Design review of a minibinder against a fungal tautomerase-like protein

The starting design was a 67-residue minibinder that laid a helix and part of a sheet against its target, a tautomerase cis-CaaD-like domain-containing protein from leotiomyceta.

Target: MPLWVFTHTQNTFSPSEKSELAQLLTNLYVKVLIPAFFVNVQFIELGPSDIYVGGEGRSSSSKYTSISIYHPARGFDSDASKKRFLDKVDSILTPRFQEKGMDWEYFIQETPRDLWRISGVAPPAAGSEREKEWFRLNKPTPERESL

Starting design: DNDDNIASQVMTSKSGRRYRLFFDYDTDEFAYIDLDGDDGDLIERDLTEDPEVLALLMLFARKLGLV

In silico complex, binder last:
């Protein structure tokens, strides 16, 4: 379910920093009962000829990170819930990114449930018995045949 | 009450057992009280060990619009 793609300048994150970010971001969702294995965090390093902001190249000496965030099948029901989530994201990102002297941007895109598959299986509806099972097991299970 | 940081709701499981569910927006933590249990203790840990409570907490999270 949540997909986080960090596209960033060279030498912006160490392996241990990537692992810490992935763990912190996974916890944002597990705390609200989203299975941990749903959270997918990827880091894509871009060379100095491959990332431009305002028409100007960015590099390890002018660090930049763009984050694309996708939320299939779940959205926010109010402006207050959006703000709470953005504030939690900012509490993780802002101190870490400011310390590195970098500029950054992120967006969140909501996507339809019915255009989503995990290992060939349609993910279960929110609040269903299968969602409970997937959360507890932290892995997908086959759909049961119904008679 | 004017406490905007904690949501609560009474929910009934499929078995008919009643629970008061809580969510703390400051900590992102759930808790519950088993209203048909013997002691009324607030339970904040091991929430995934009871499948009936877990199902209700997942429904509660959806009703609250949590991501």

The binder's strands and adjoining loops met target K31, V32, L33, R84 and K88. Its helix ran along L33 and the stretch from A126 to F135, and its tail reached Y29, H71, F76 and F85. All structures and outcomes here came from computation, and none was measured in an experiment. Each trial was compared with the reference, the best design up to that point. Swapped residues are the binder's, and the partners they touch are the target's.

Trial 1 made the swaps D28Q and L57F. Strand residue D28 had packed against K31 and K88, forming a salt bridge with K88, while L57 in the helix had grazed L33. The pair was predicted to impair binding severely. No reliable bound pose emerged, so the lost charge and the added bulk both remained possible causes.

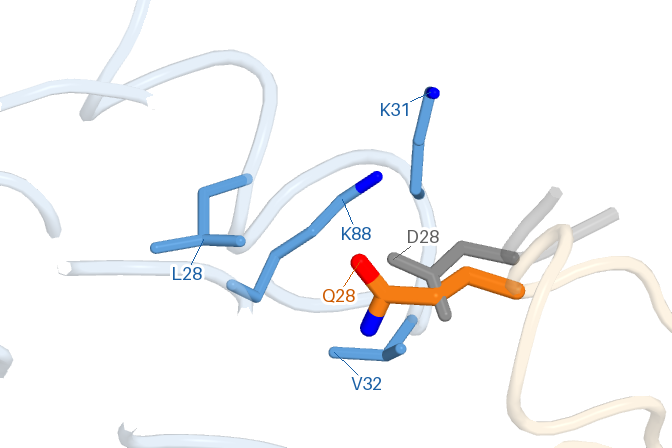
D28Q near target K31, V32 and K88, with the old side chain gray, the new one orange and target residues blue. Throughout, dashed lines are the polar contacts of just the one model drawn; the text goes by what most predictions agree on, which may be fewer bonds.

Trial 2 combined F30Y, L59Y and L64F. Strand residue F30 had rested on V32 and L33; in the helix, L59 had met G127 and L64 had brushed D77. Predicted binding fell sharply. The model could not place the variant with confidence, though a hydroxyl beside the hydrophobic V32 and L33 was one plausible cost.

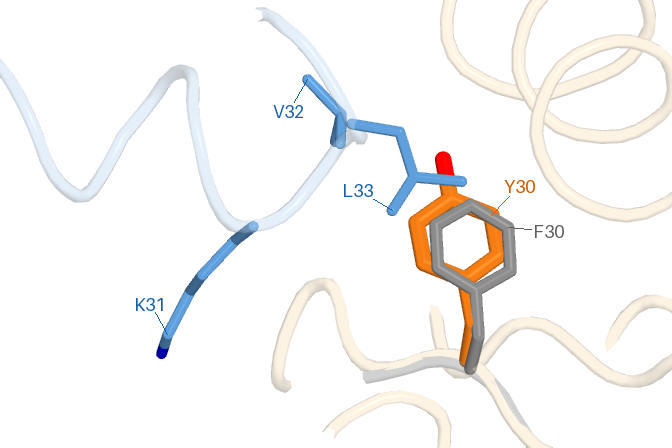
F30Y, laid onto the earlier design's pose, with target K31, V32 and L33.

Trial 3 paired A55S, at a helix position just reaching K132, with V67P, where the terminal valine had touched Y29, H71, F76 and F85. This was predicted to improve binding, and both swaps entered the reference. S55 hydrogen-bonded to K132, while P67 lay against Y29, V32 and F85 and made a backbone hydrogen bond to R74. Either new bond could have helped.

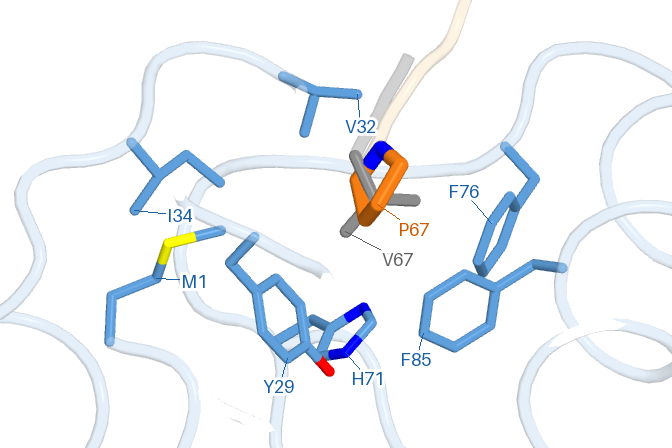
V67P with target Y29, V32, H71, F76 and F85.

Trial 4 introduced L54K and L59K in the helix, where L54 had packed against L33 and K132, and L59 against G127. A large loss of binding was predicted. K59 still met G127, but K54 left L33 and scarcely reached K132. Putting a positive charge between a hydrophobic residue and another lysine probably hurt.

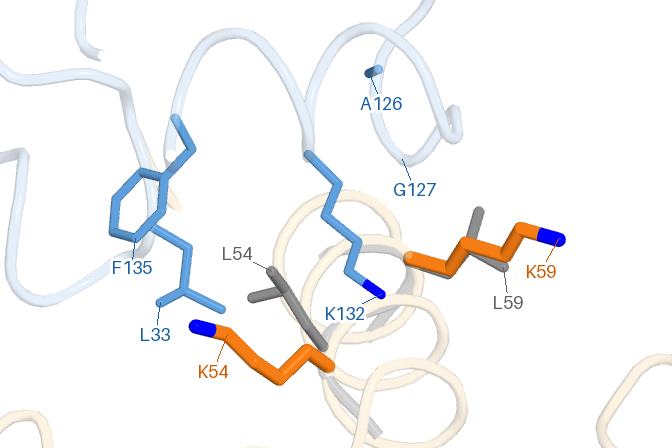
L54K and L59K with target L33, G127, K132 and F135.

Trial 5 tested M58N and L66I. From the middle of the helix, M58 had touched L33, G127, E131, K132 and F135; L66 in the tail had leaned on V32. The swaps were predicted to impair binding greatly. No dependable pose was found. A short, polar asparagine seemed unlikely to fill the methionine's space, although L66I may have contributed.

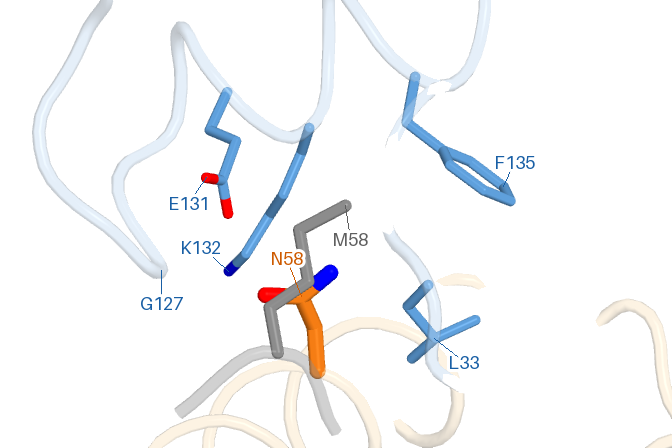
M58N with target L33, G127, E131, K132 and F135.

Trial 6 made a single swap, R62E, at a helix position resting on A126. Predicted binding improved, and E62 was carried forward. It kept A126, packed against R74 and formed a salt bridge with R113, while binder L66 gained a backbone hydrogen bond to R74. Removing a positive charge near two target arginines was a likely benefit.

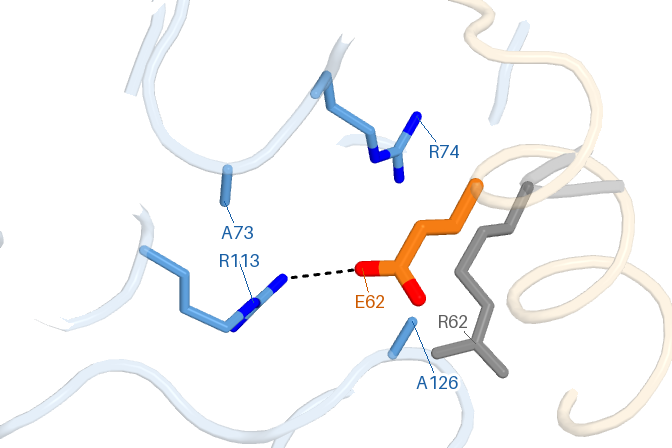
R62E with target R74, R113 and A126.

Trial 7 brought together D4W, E62L and L64K. Loop residue D4 had made a backbone hydrogen bond to R84, E62 had engaged R74, R113 and A126, and L64 had skimmed D77. Predicted binding was essentially unchanged, and the reference stood. W4 had no lasting partner, L62 kept only A126, and K64 lightly touched D77 and S81. This suggested that shedding the arginine at 62 had mattered more than gaining a salt bridge.

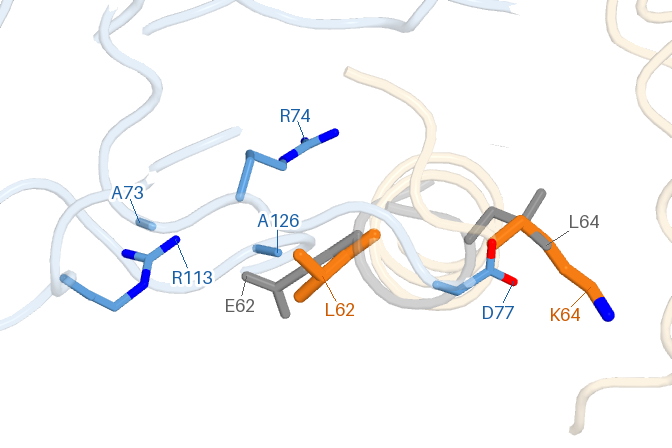
E62L and L64K with target R74, D77, R113 and A126.

Trial 8 combined L47V, at a loop position without a steady partner, and P51D, at a helix position whose backbone bonded to K132. Together they were predicted to improve binding, and both were kept. V47 remained out of contact. D51 retained the backbone bond and added salt bridges to K132 and R136, which may have outweighed repulsion from nearby E129.

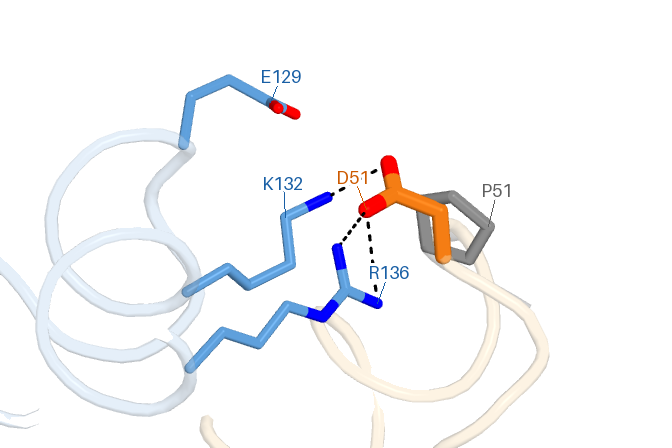
P51D with target E129, K132 and R136.

Trial 9 applied D51P and L64F, replacing the aspartate that bridged K132 and R136 and the leucine that brushed D77. The prediction showed no real change in binding, so neither was adopted. P51 kept only the backbone bond, and F64 grazed D77 and S81. Binder L54 and L57 gained packing on L33, perhaps compensating, but the value of D51's salt bridges was left uncertain.

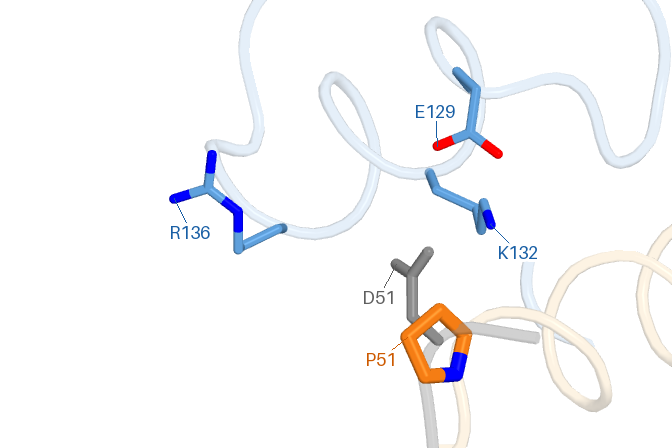
D51P with target E129, K132 and R136.

Trial 10 made the swaps Y25W, A61R and P67V. Loop residue Y25 had lain against R84, A61 in the helix had just reached V32 and R74, and P67 had touched Y29 and F85. The set was predicted to improve binding and became the reference. W25 stayed on R84 and V67 met F76. R61 packed against V32, hydrogen-bonded to the V32 and L33 backbone and formed a salt bridge with E131. Tying two target segments together plausibly offset its closeness to the positive R74.

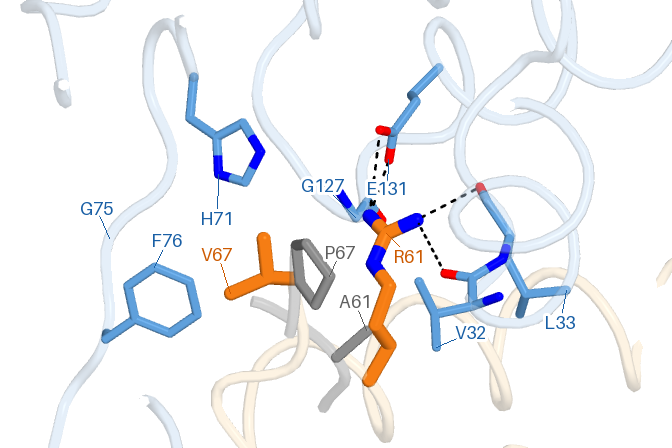
P67V and A61R with target V32, L33, F76 and E131.

Trial 11 tested K14H, W25Q and L59Y. Loop residue K14 had glanced off E129, W25 had covered R84, and L59 had met G127. Predicted binding held about level, leaving the reference in place. H14 and Y59 had no steady partners, while Q25 packed against and hydrogen-bonded to R84 and made a backbone bond to K88. Position 25 apparently did not require a ring.

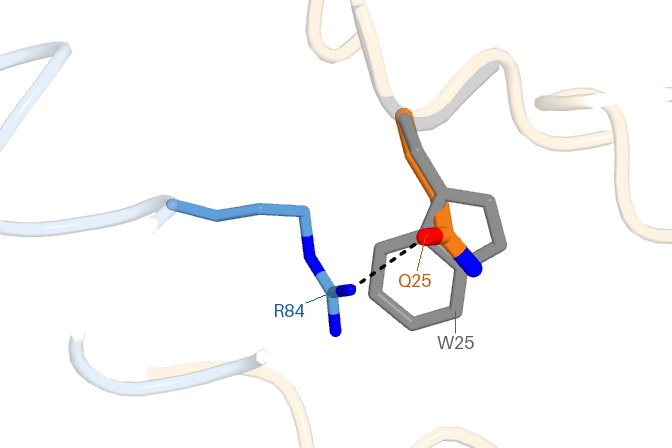
W25Q with target R84.

Trial 12 combined F23Y, D51N and R61Q. Strand residue F23 had touched V32, D51 had bridged K132 and R136, and R61 had linked V32 and L33 to E131. Binding was predicted to suffer badly. Y23 added a hydrogen bond to K88 and N51 bonded to K132, but Q61 kept only its packing on V32. Losing charged contacts at both helix positions was a likely cause.

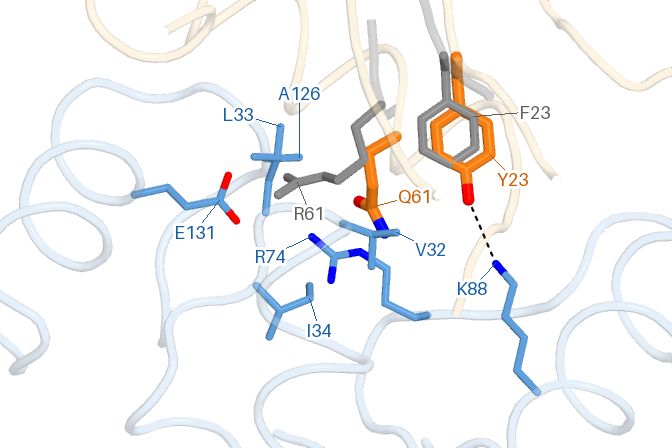
R61Q and F23Y with target V32, L33, K88 and E131.

Trial 13 paired E49P, at a loop residue whose backbone bonded to R136, with R61A, replacing the arginine that reached V32, L33 and E131. The computed result was a steep drop in binding. P49 preserved its bond, but A61 only skimmed V32 and R74, and binder T48 lost F135 and R136. The missing arginine and a stiffer loop could both have contributed.

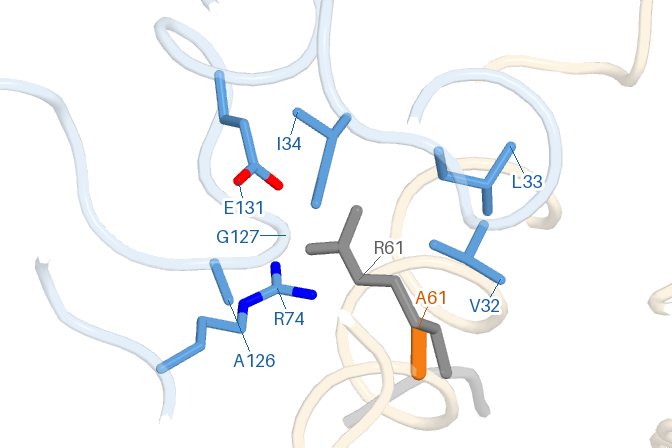
R61A with target V32, L33, R74 and E131.

Trial 14 introduced E29H, D51N and L57I. Strand residue E29 had brushed K31, D51 had paired with K132 and R136, and L57 had grazed L33. These were predicted to impair binding heavily. H29 lost contact, I57 packed against L33, and N51 hydrogen-bonded to E129, K132 and R136. Removing two acids facing basic residues may have hurt, though proline's earlier tolerance at 51 left the explanation incomplete.

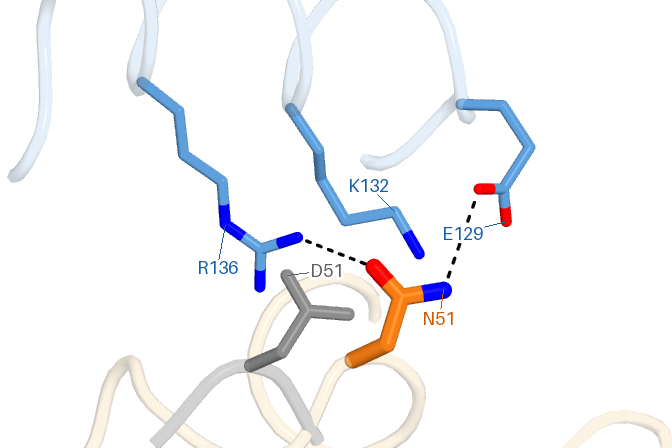
D51N with target E129, K132 and R136.

Trial 15 made R61A alone, removing the side chain that bonded to V32, L33 and E131. It was predicted to impair binding. A61 retained only a faint touch on V32, and binder L54 came off L33. This isolated the arginine's value, which probably lay in its reach and polar bonds.

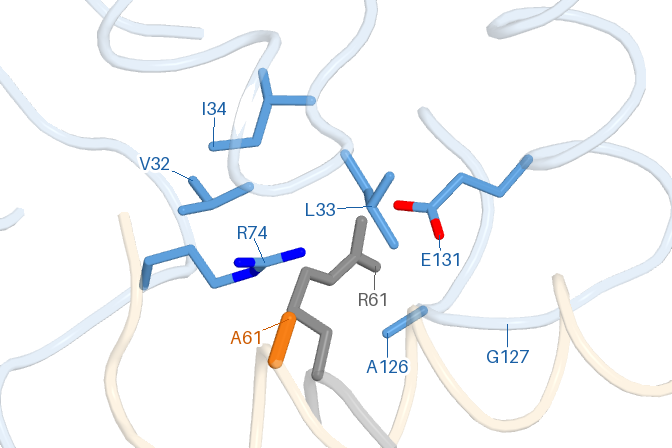
R61A with target V32, L33 and E131.

Trial 16 combined E29K, F30Y and L66K. E29 had lightly met K31, F30 had packed against L33, and L66 had rested on V32 with a backbone bond to R74. Predicted binding was far weaker. K29 had no steady partner, Y30 touched V32 and L33, and K66 lay against R74, losing both V32 and the bond. New positive charges near K31 and R74 were plausible culprits, as was the tyrosine.

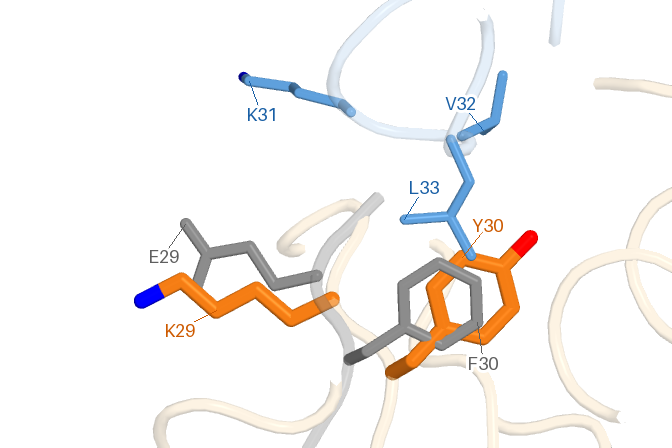
F30Y and E29K with target K31, V32 and L33.

Trial 17 joined W25K, where tryptophan had lain on R84, with R61A, where arginine had tied V32 and L33 to E131. The pair was predicted to impair binding severely. A61 hardly touched V32, and K25 remained against R84. The loss exceeded that of R61A alone, suggesting that like charges at R84 added a penalty.

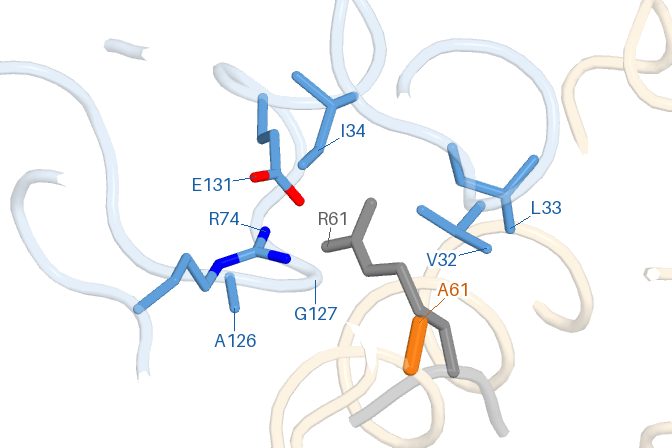
R61A with target V32, L33, R74 and E131.

Trial 18 tested T27H and L57K. Loop residue T27 had made a backbone hydrogen bond to K31, and L57 had just reached L33. Predicted binding declined. H27 lost the bond and only brushed K31, while K57 packed against L33. Either the missing bond or a charge beside that leucine could have been responsible.

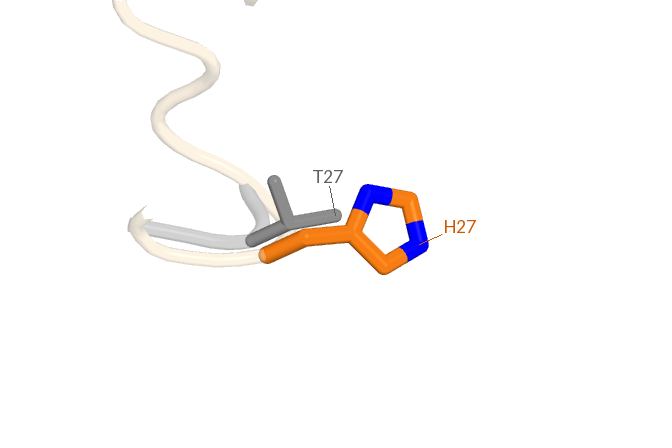
T27H, with no target residue close enough to be drawn.

Trial 19 made D28E, T48S and E49D. D28 had packed against K31 and K88 and bridged K88, loop residue T48 had touched F135, and both T48 and E49 had backbone bonds to R136. The swaps were predicted to impair binding. E28 formed salt bridges with both lysines but lost its packing, S48 lost F135, and D49 lost its bond. The extra salt bridge apparently could not make up for a looser fit.

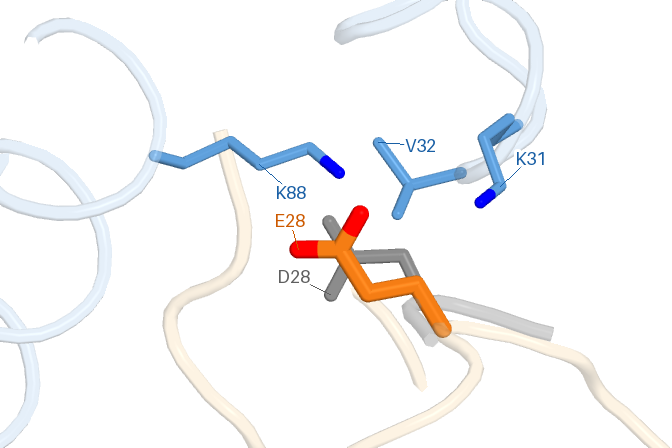
D28E with target K31, V32 and K88.

The best design overall came from trial 10. It carried Y25W, L47V, P51D, A55S, A61R and R62E, with position 67 back to valine. Its interface was modelled with confidence, and it was predicted to bind far better than the start.

Final design: DNDDNIASQVMTSKSGRRYRLFFDWDTDEFAYIDLDGDDGDLIERDVTEDDEVLSLLMLFREKLGLV

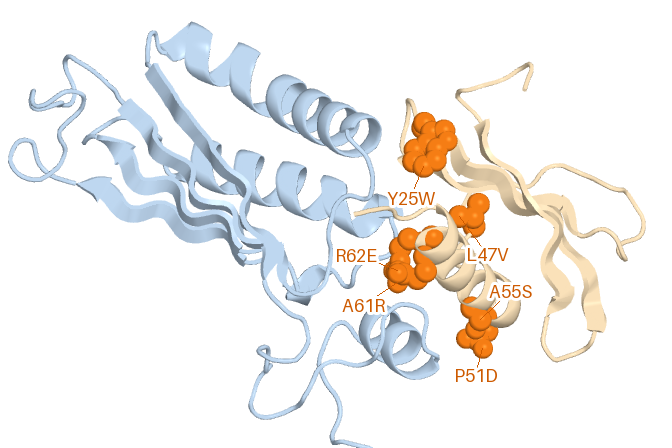
The whole final complex, with the target pale blue, the binder pale orange and side chains that differ from the start as orange spheres.

The predictions favored a hydrophobic core, with binder F23, F30, L54, M58 and L66 covering target V32, L33 and F135, surrounded by polar contacts. The firmest evidence, from single swaps, supported arginine at binder position 61, reaching the target's V32 and L33 backbone and E131, and glutamate over arginine at 62, near R74 and R113. Leucine also seemed acceptable at 62.

Evidence from combined swaps favored keeping binder D28 at target K88, T27 at K31, T48 and E49 at F135 and R136, and a small hydrogen-bonding S55 at E129 and K132. Aspartate suited position 51, although proline was tolerated, and tryptophan or glutamine suited 25. Positions 59 and 64 appeared permissive. The predictions argued against polar replacements in the core, including tyrosine at 30, against shortening R61, and against lysines at 25, 29, 54 or 66, where the binder faced the target's own positive charges.